# Editing a minibinder against a Bacillota isoleucine patch protein

The target is a Bacillota protein annotated as a carbonic anhydrase or acetyltransferase of the isoleucine patch superfamily.

Target sequence: MIIEIDGYETKIHKETKIVETAVVAAAVEMKRGSSVWFNAVVRGDRDKIVIGEYSNIQDCSVVHTSLGFPTIIGDHVVVGHNVNLHGCIIGNNTLIGIGAILLDGCEIGENCMVAAGTLIPPGKKIPPNSVVMGNPCCIKRQITAEEIEEIKEISIRYYEKITNFY

Starting binder: QLISQLSDAEKRALARRFMEERREDLARALGGKDAFDAAYREFESRPGAYRDVLQDLAFRAPEVVVENEEIARLYIALQ

The predicted pose of the binder on its target:
Amino acid sequence: MIIEIDGYETKIHKETKIVETAVVAAAVEMKRGSSVWFNAVVRGDRDKIVIGEYSNIQDCSVVHTSLGFPTIIGDHVVVGHNVNLHGCIIGNNTLIGIGAILLDGCEIGENCMVAAGTLIPPGKKIPPNSVVMGNPCCIKRQITAEEIEEIKEISIRYYEKITNFY
Amino acid sequence: QLISQLSDAEKRALARRFMEERREDLARALGGKDAFDAAYREFESRPGAYRDVLQDLAFRAPEVVVENEEIARLYIALQ
Repeated sequence: MIIEIDGYETKIHKETKIVETAVVAAAVEMKRGSSVWFNAVVRGDRDKIVIGEYSNIQDCSVVHTSLGFPTIIGDHVVVGHNVNLHGCIIGNNTLIGIGAILLDGCEIGENCMVAAGTLIPPGKKIPPNSVVMGNPCCIKRQITAEEIEEIKEISIRYYEKITNFY
Repeated sequence: QLISQLSDAEKRALARRFMEERREDLARALGGKDAFDAAYREFESRPGAYRDVLQDLAFRAPEVVVENEEIARLYIALQ
């Protein structure tokens, strides 16, 4: 369900998918090939939200913002189930594992893997090509080219899947 | 070769090998042998259970799952 609110710019590309039980509200831009899955909430009523090309917001995830802290999601980003993205910037080709929490002003570089259950504290900066885990988070290693390729493949397959069924 | 393009049976075989090879590390991370044995029983309970078990291990034993590329790639492929 798309909820446009006066005073907020809602920009949904025609080549996107939003399942029936999802909510996309207020200042949200969804670029080509992006998708929002079952019971996810994307609400840009404090600052804007951008979802890049072929990025997905999976089941029961919440994307919100604070004033001065937009949520900007790059291209080919995989946001797993039950994730909380709140005022964060996520670089291209990054995977956010299930149950992760990303807080205001944090930044995840491109080509990262954020492991399941990771907490990224406010203002934390994760450099590109990182595998990060834990609460509080720590960088465990660099991501490999093969892992990056798997993320890109899955991001594309997610859009293909939703277009075939929903 | 992308793991995401392997068959379900091939992915399950990778997950089984991981659990068997890393039994001691997984048992330690899960809090003991009984916890590992319970996870392995769930893995064997049905053909698709390996997907749920690997997600659970990634949450409960993340360091063991992300430690090497092959298992991290399998985890990514199952998203």

All structures and outcomes here are computed, with each effect judged by comparing predicted interfaces, and nothing is measured.

## The binder's termini and their target partners

The first variant combines L2H and A77F, and predicted binding is much weaker. In the starting binder, L2 lies against target E149, E150 and E153, while A77 just grazes target E150 and I154. The variant has no reliable modelled placement, so its new contacts are unknown. Losing the leucine's nonpolar surface or crowding in a phenyl ring could each be responsible.

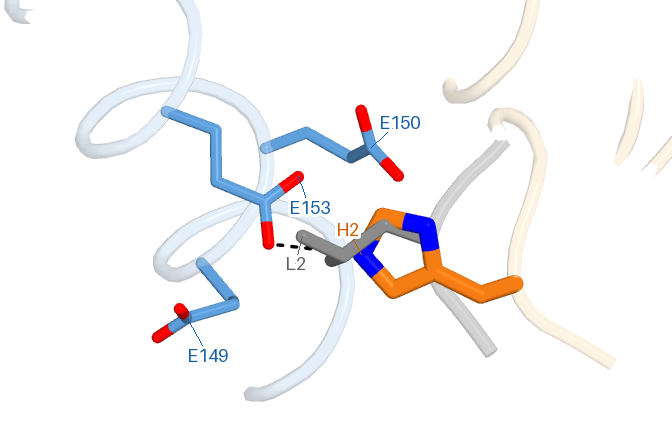
L2H beside target E149, E150 and E153, with the old side chain gray, the new one orange and target residues blue. In every panel, a dashed line is a polar contact in that particular model; the text counts only contacts that most of the models share.

S4P, F59A and E63V together are also expected to hurt badly. Binder S4 hydrogen bonds to target E150 and R157, F59 covers target A116 and G117, and E63 forms a salt bridge with target K140. The edits remove a backbone NH, an aromatic ring and a charge at once. No dependable complex emerges, and the blame cannot be divided.

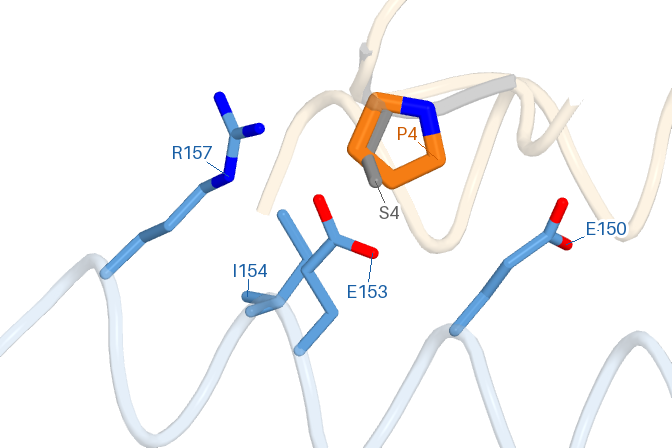
S4P with target E150, E153, I154 and R157.

With Q5R alone, the modelled interaction gets stronger. The binder's glutamine only brushes target E153 and R157, whereas arginine forms a salt bridge with E153. It also sits near the positive R157, but the new ion pair apparently outweighs that repulsion. This variant becomes the parent sequence, the one that subsequent edits are made on and compared with.

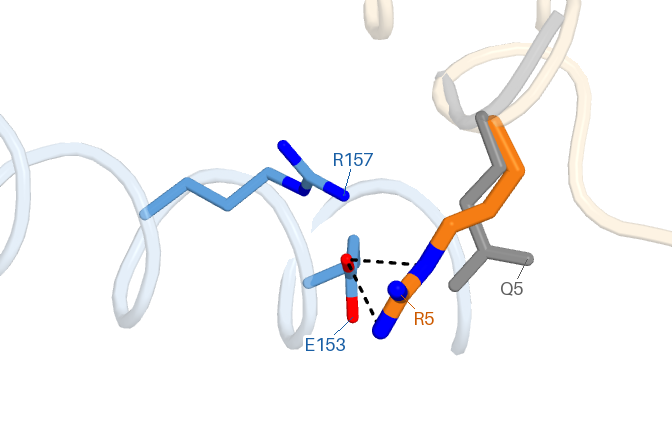
Q5R with target E153 and R157.

Adding S4A and Q79L is predicted to improve binding again. Binder A4 gives up the serine's side-chain hydrogen bond to target E150, but its backbone bonds to both E150 and R157. L79 keeps the glutamine's contact with target L95 and backbone bond to Y158, and also reaches V78 and G80. Elsewhere, binder Y75 gains a hydrogen bond to the backbone of target I98. Either edit could supply the benefit, and both are carried forward.

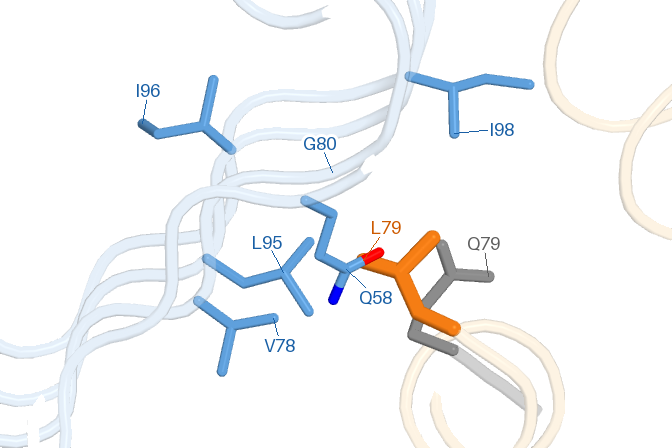
Q79L with target Q58, V78, G80, L95, I96 and I98.

The variant with L2V and F59S is predicted to bind far worse and cannot be placed with confidence. Valine has less reach than binder L2 toward target E149, E150 and E153. Serine replaces the F59 ring, which in the parent sequence covers target I98, A116 and G117, with a small polar group. Both plausibly cost buried surface, though neither is tested alone.

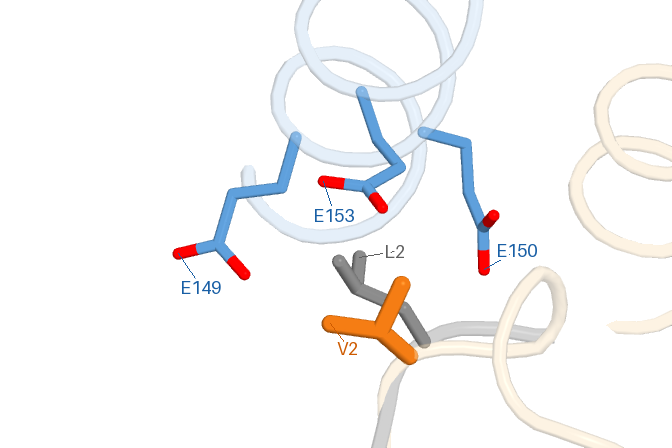
L2V, with the variant laid onto the parent's pose, beside target E149, E150 and E153.

## Binder helix 5 and the target surface around R141 to E150

Pairing E69M with A72G makes the modelled interaction much weaker. Binder E69 hydrogen bonds to target T144 and touches E147, but lies near the like-charged E146; methionine rests against R141 and T144 instead. G72 loses the alanine's contact with target M113 and hardly reaches E147.

Binder Y75 also loses its contacts with target M113 and I98, and A4 its bond to R157, despite some added contact at the binder's N-terminus. Glycine may loosen the helix, but the methionine's share is unknown.

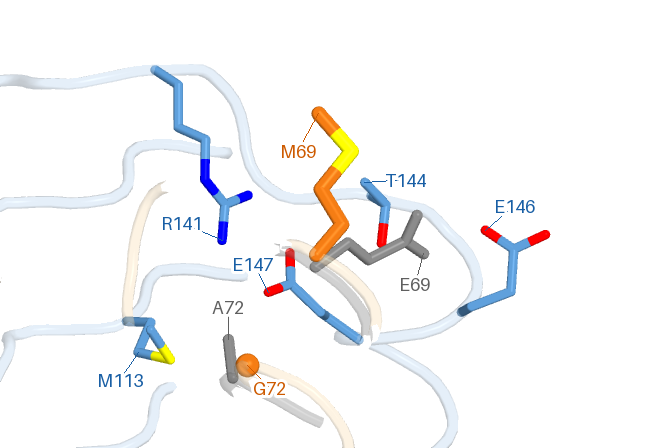
E69M and A72G with target M113, R141, T144, E146 and E147.

E69P on its own leaves predicted binding about the same. Proline sits against target R141 and T144, giving up the hydrogen bond to T144 while removing a negative charge near E146. Those effects may roughly cancel. The parent sequence keeps E69.

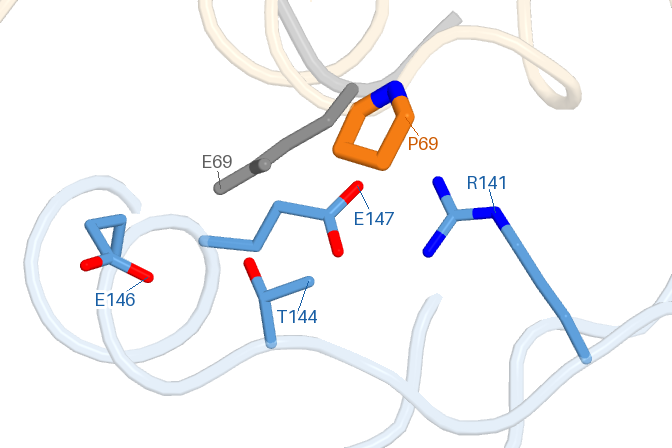
E69P with target R141, T144, E146 and E147.

Next come L2R, Q55Y and R73E, and predicted binding drops sharply, with no trustworthy complex to inspect. In the parent sequence, L2 meets target E149, E150 and E153, and Q55 touches target I98. Binder R73 lies along target E146, E147 and E150, forming a salt bridge with the last. Putting a glutamate among these acids is an obvious suspect, although the other edits may contribute.

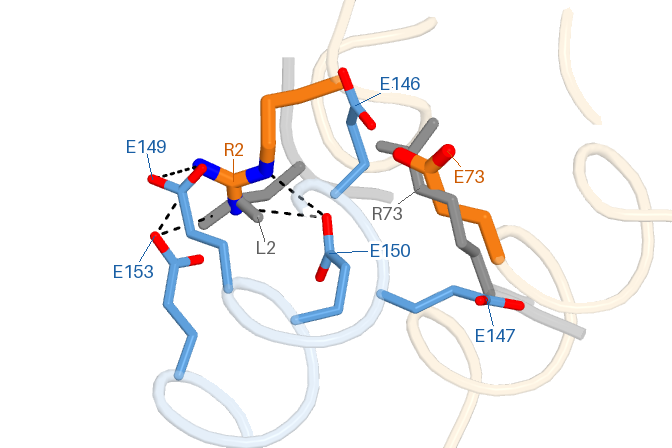
L2R and R73E with target E146, E147, E149, E150 and E153.

A variant carrying A58I, E69P and R73Q is predicted to bind worse. Binder I58 makes fuller contact with target A116 than alanine does, and P69 again meets R141 and T144. Q73 trades the salt bridge with target E150 for a hydrogen bond and loses E147. Binder F59 also slips off target G117, and V66 shifts from target V131 to M133. Since E69P alone is neutral, the lost charge at 73 or the added bulk at 58 is the likelier cause.

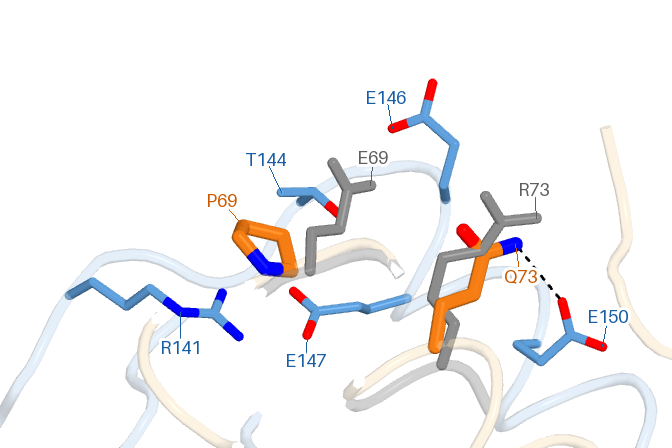
R73Q and E69P with target R141, T144, E146, E147 and E150.

The single edit A77I is expected to hurt a great deal. Alanine lightly touches target E150 and I154, and isoleucine presses more fully against E150. Meanwhile, binder F59 loses target G117 and L79 loses target G80. These modest changes don't fully explain so large a drop, but a bigger side chain may wedge the helix out of position. That would also fit the earlier variant containing A77F.

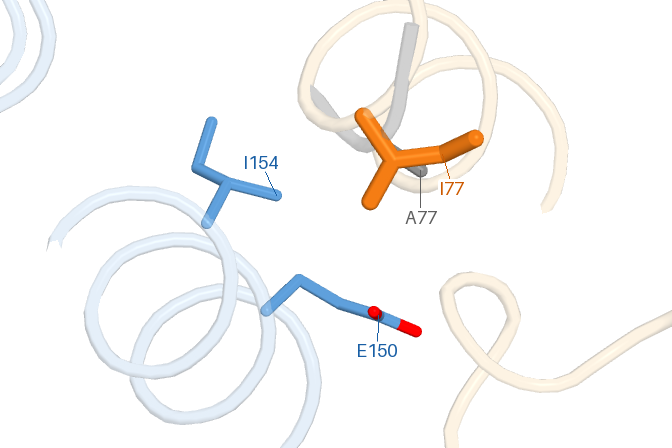
A77I with target E150 and I154.

With Q55N, E69P and A72T together, predicted binding is stronger. Binder T72 keeps the contact with target M113, adds E147 and hydrogen bonds to R141. P69 rests against target R141 and T144, N55 draws back from target I98, and V66 picks up target M133 and K140.

Threonine offers a methyl and a hydroxyl to a mixed nonpolar and charged surface, making it an appealing explanation, though it is never isolated. All three edits enter the parent sequence.

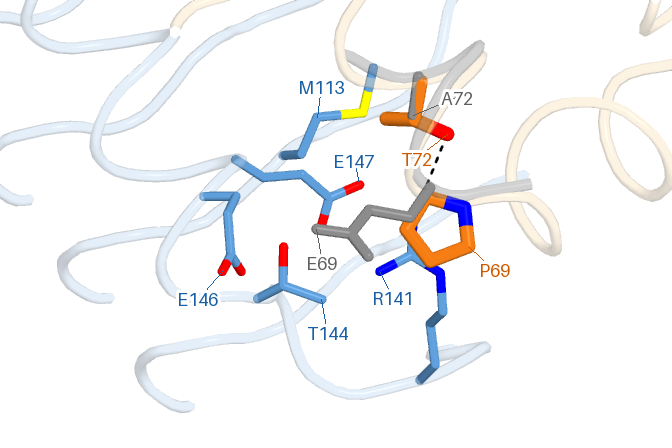
E69P and A72T with target M113, R141, T144, E146 and E147.

## Edges of the interface and the outer helices

Reverting with L79Q makes no appreciable difference to the modelled interaction. Glutamine retains target L95 and the backbone bond to Y158 but loses G80 and I98, and binder F59 loses I98 as well. The leucine's extra contacts therefore seem dispensable here. This hints that S4A mattered in the earlier pair, although the background has since changed. L79 stays.

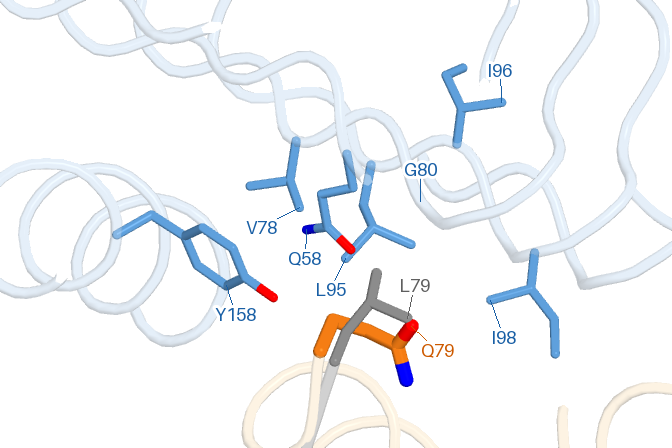
L79Q with target Q58, V78, G80, L95, I96, I98 and Y158.

For P62M with P69Y, predicted binding is weaker. Binder position 62 still touches target M133, and 69 still touches R141 and T144, so the contacts don't explain the loss. The prolines may help shape the starts of their helices, or the larger replacements may fit less comfortably.

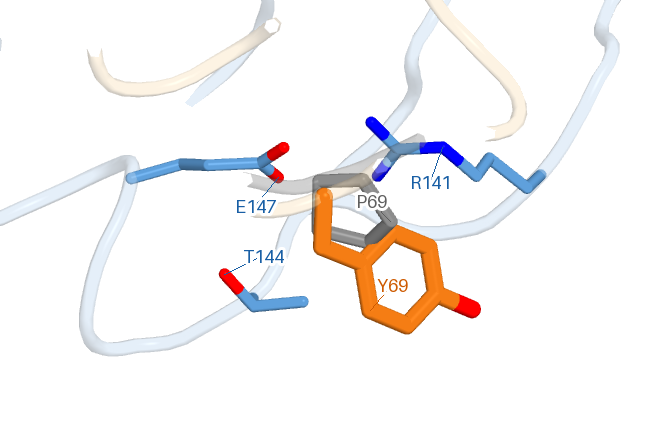
P69Y with target R141, T144 and E147.

A35E is expected neither to help nor to hurt. Neither side chain at this position in binder helix 2 makes a lasting target contact, so the new charge has no evident partner. The edit is not kept.

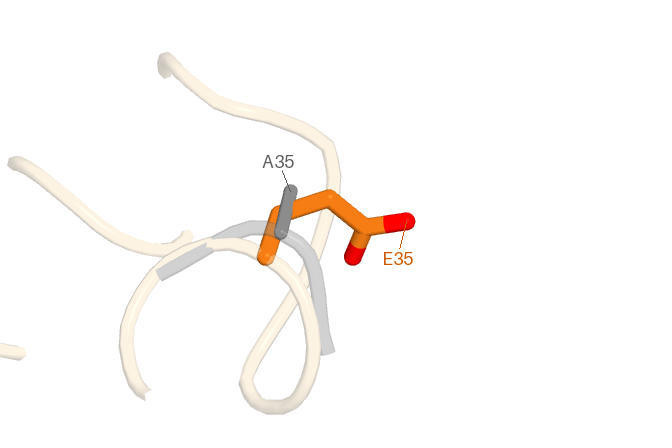
A35E, with no target residue close enough to draw.

Under A58W and R73Y, the modelled interaction gets far weaker and the binder's placement becomes uncertain. Tryptophan needs much more room than binder A58, which skims target A116. Tyrosine cannot reproduce the R73 salt bridge with target E150. The result agrees with the earlier variant that changed both positions, and again leaves their effects entangled.

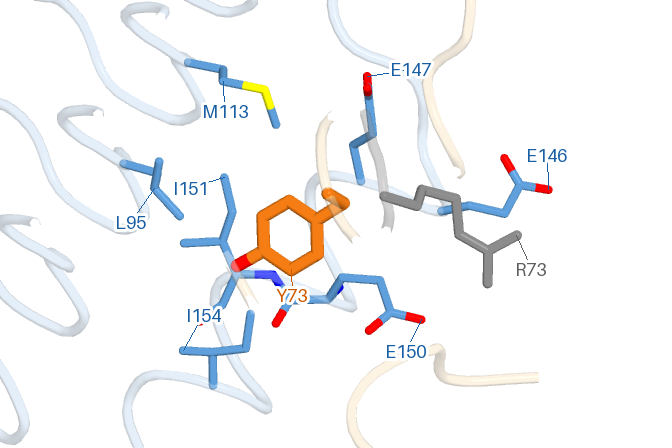
R73Y with target L95, M113, E146, E147, E150, I151 and I154.

Predicted binding is essentially unchanged by D25E. The edit lengthens an acidic side chain in binder helix 1, which has no steady contact with the target before or after. The parent sequence keeps D25.

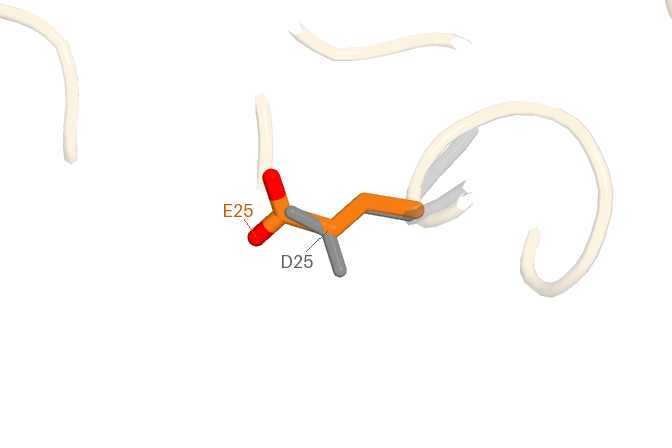
D25E, with no target residue near enough to show.

The N55Y variant is predicted to bind about as well as the parent sequence and is not adopted. Tyrosine lies against target I98, which asparagine scarcely reaches, and binder Y75 gains contact with I98 too. The extra contact brings no clear benefit. This tolerance also suggests that Q55Y was not the main problem when it accompanied L2R and R73E.

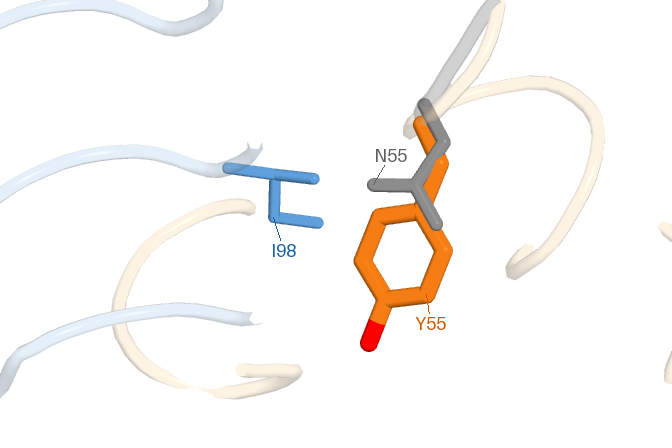
N55Y with target I98.

## The whole interface

The best design carries S4A, Q5R, Q55N, E69P, A72T and Q79L. It is predicted to bind far better than the starting binder, with a confidently modelled interface.

Final binder: QLIARLSDAEKRALARRFMEERREDLARALGGKDAFDAAYREFESRPGAYRDVLNDLAFRAPEVVVENPEITRLYIALL

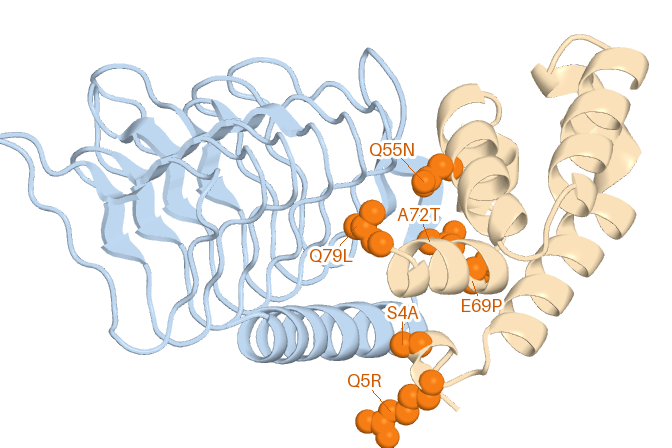
The final complex, with the target pale blue, the binder pale orange and side chains that differ from the start shown as orange spheres.

The predictions favor positive side chains facing the target's acidic helix, with binder R5 paired to target E153 and R73 to E150. R5 is supported by a single edit, while the case for R73 comes from combined ones. Binder residues 3 and 4 hold target E150 through their backbones, and A4 also bonds to R157, so a serine hydroxyl there appears unnecessary.

Nonpolar contact comes from binder L2 along the acidic helix, F59 over target I98, A116 and G117, and I76 against target L95 and I151. Binder P62, E63 and V66 cover the target strands around V131, M133 and K140, with E63 supplying a salt bridge. Every variant replacing L2 or F59 fares much worse, always alongside other edits; V66 and I76 are never varied.

The modelled interface also favors compact residues along helix 5: P69 by target R141 and T144, T72 bridging target M113, R141 and E147, and alanine at 77. Binder positions 25, 35, 55 and 79 tolerate the substitutions tried. The clearest thing to avoid is added bulk at 77. With less certainty, the predictions also argue against large residues at 58, glycine at 72, replacing both prolines at 62 and 69, and losing the positive charge at 73.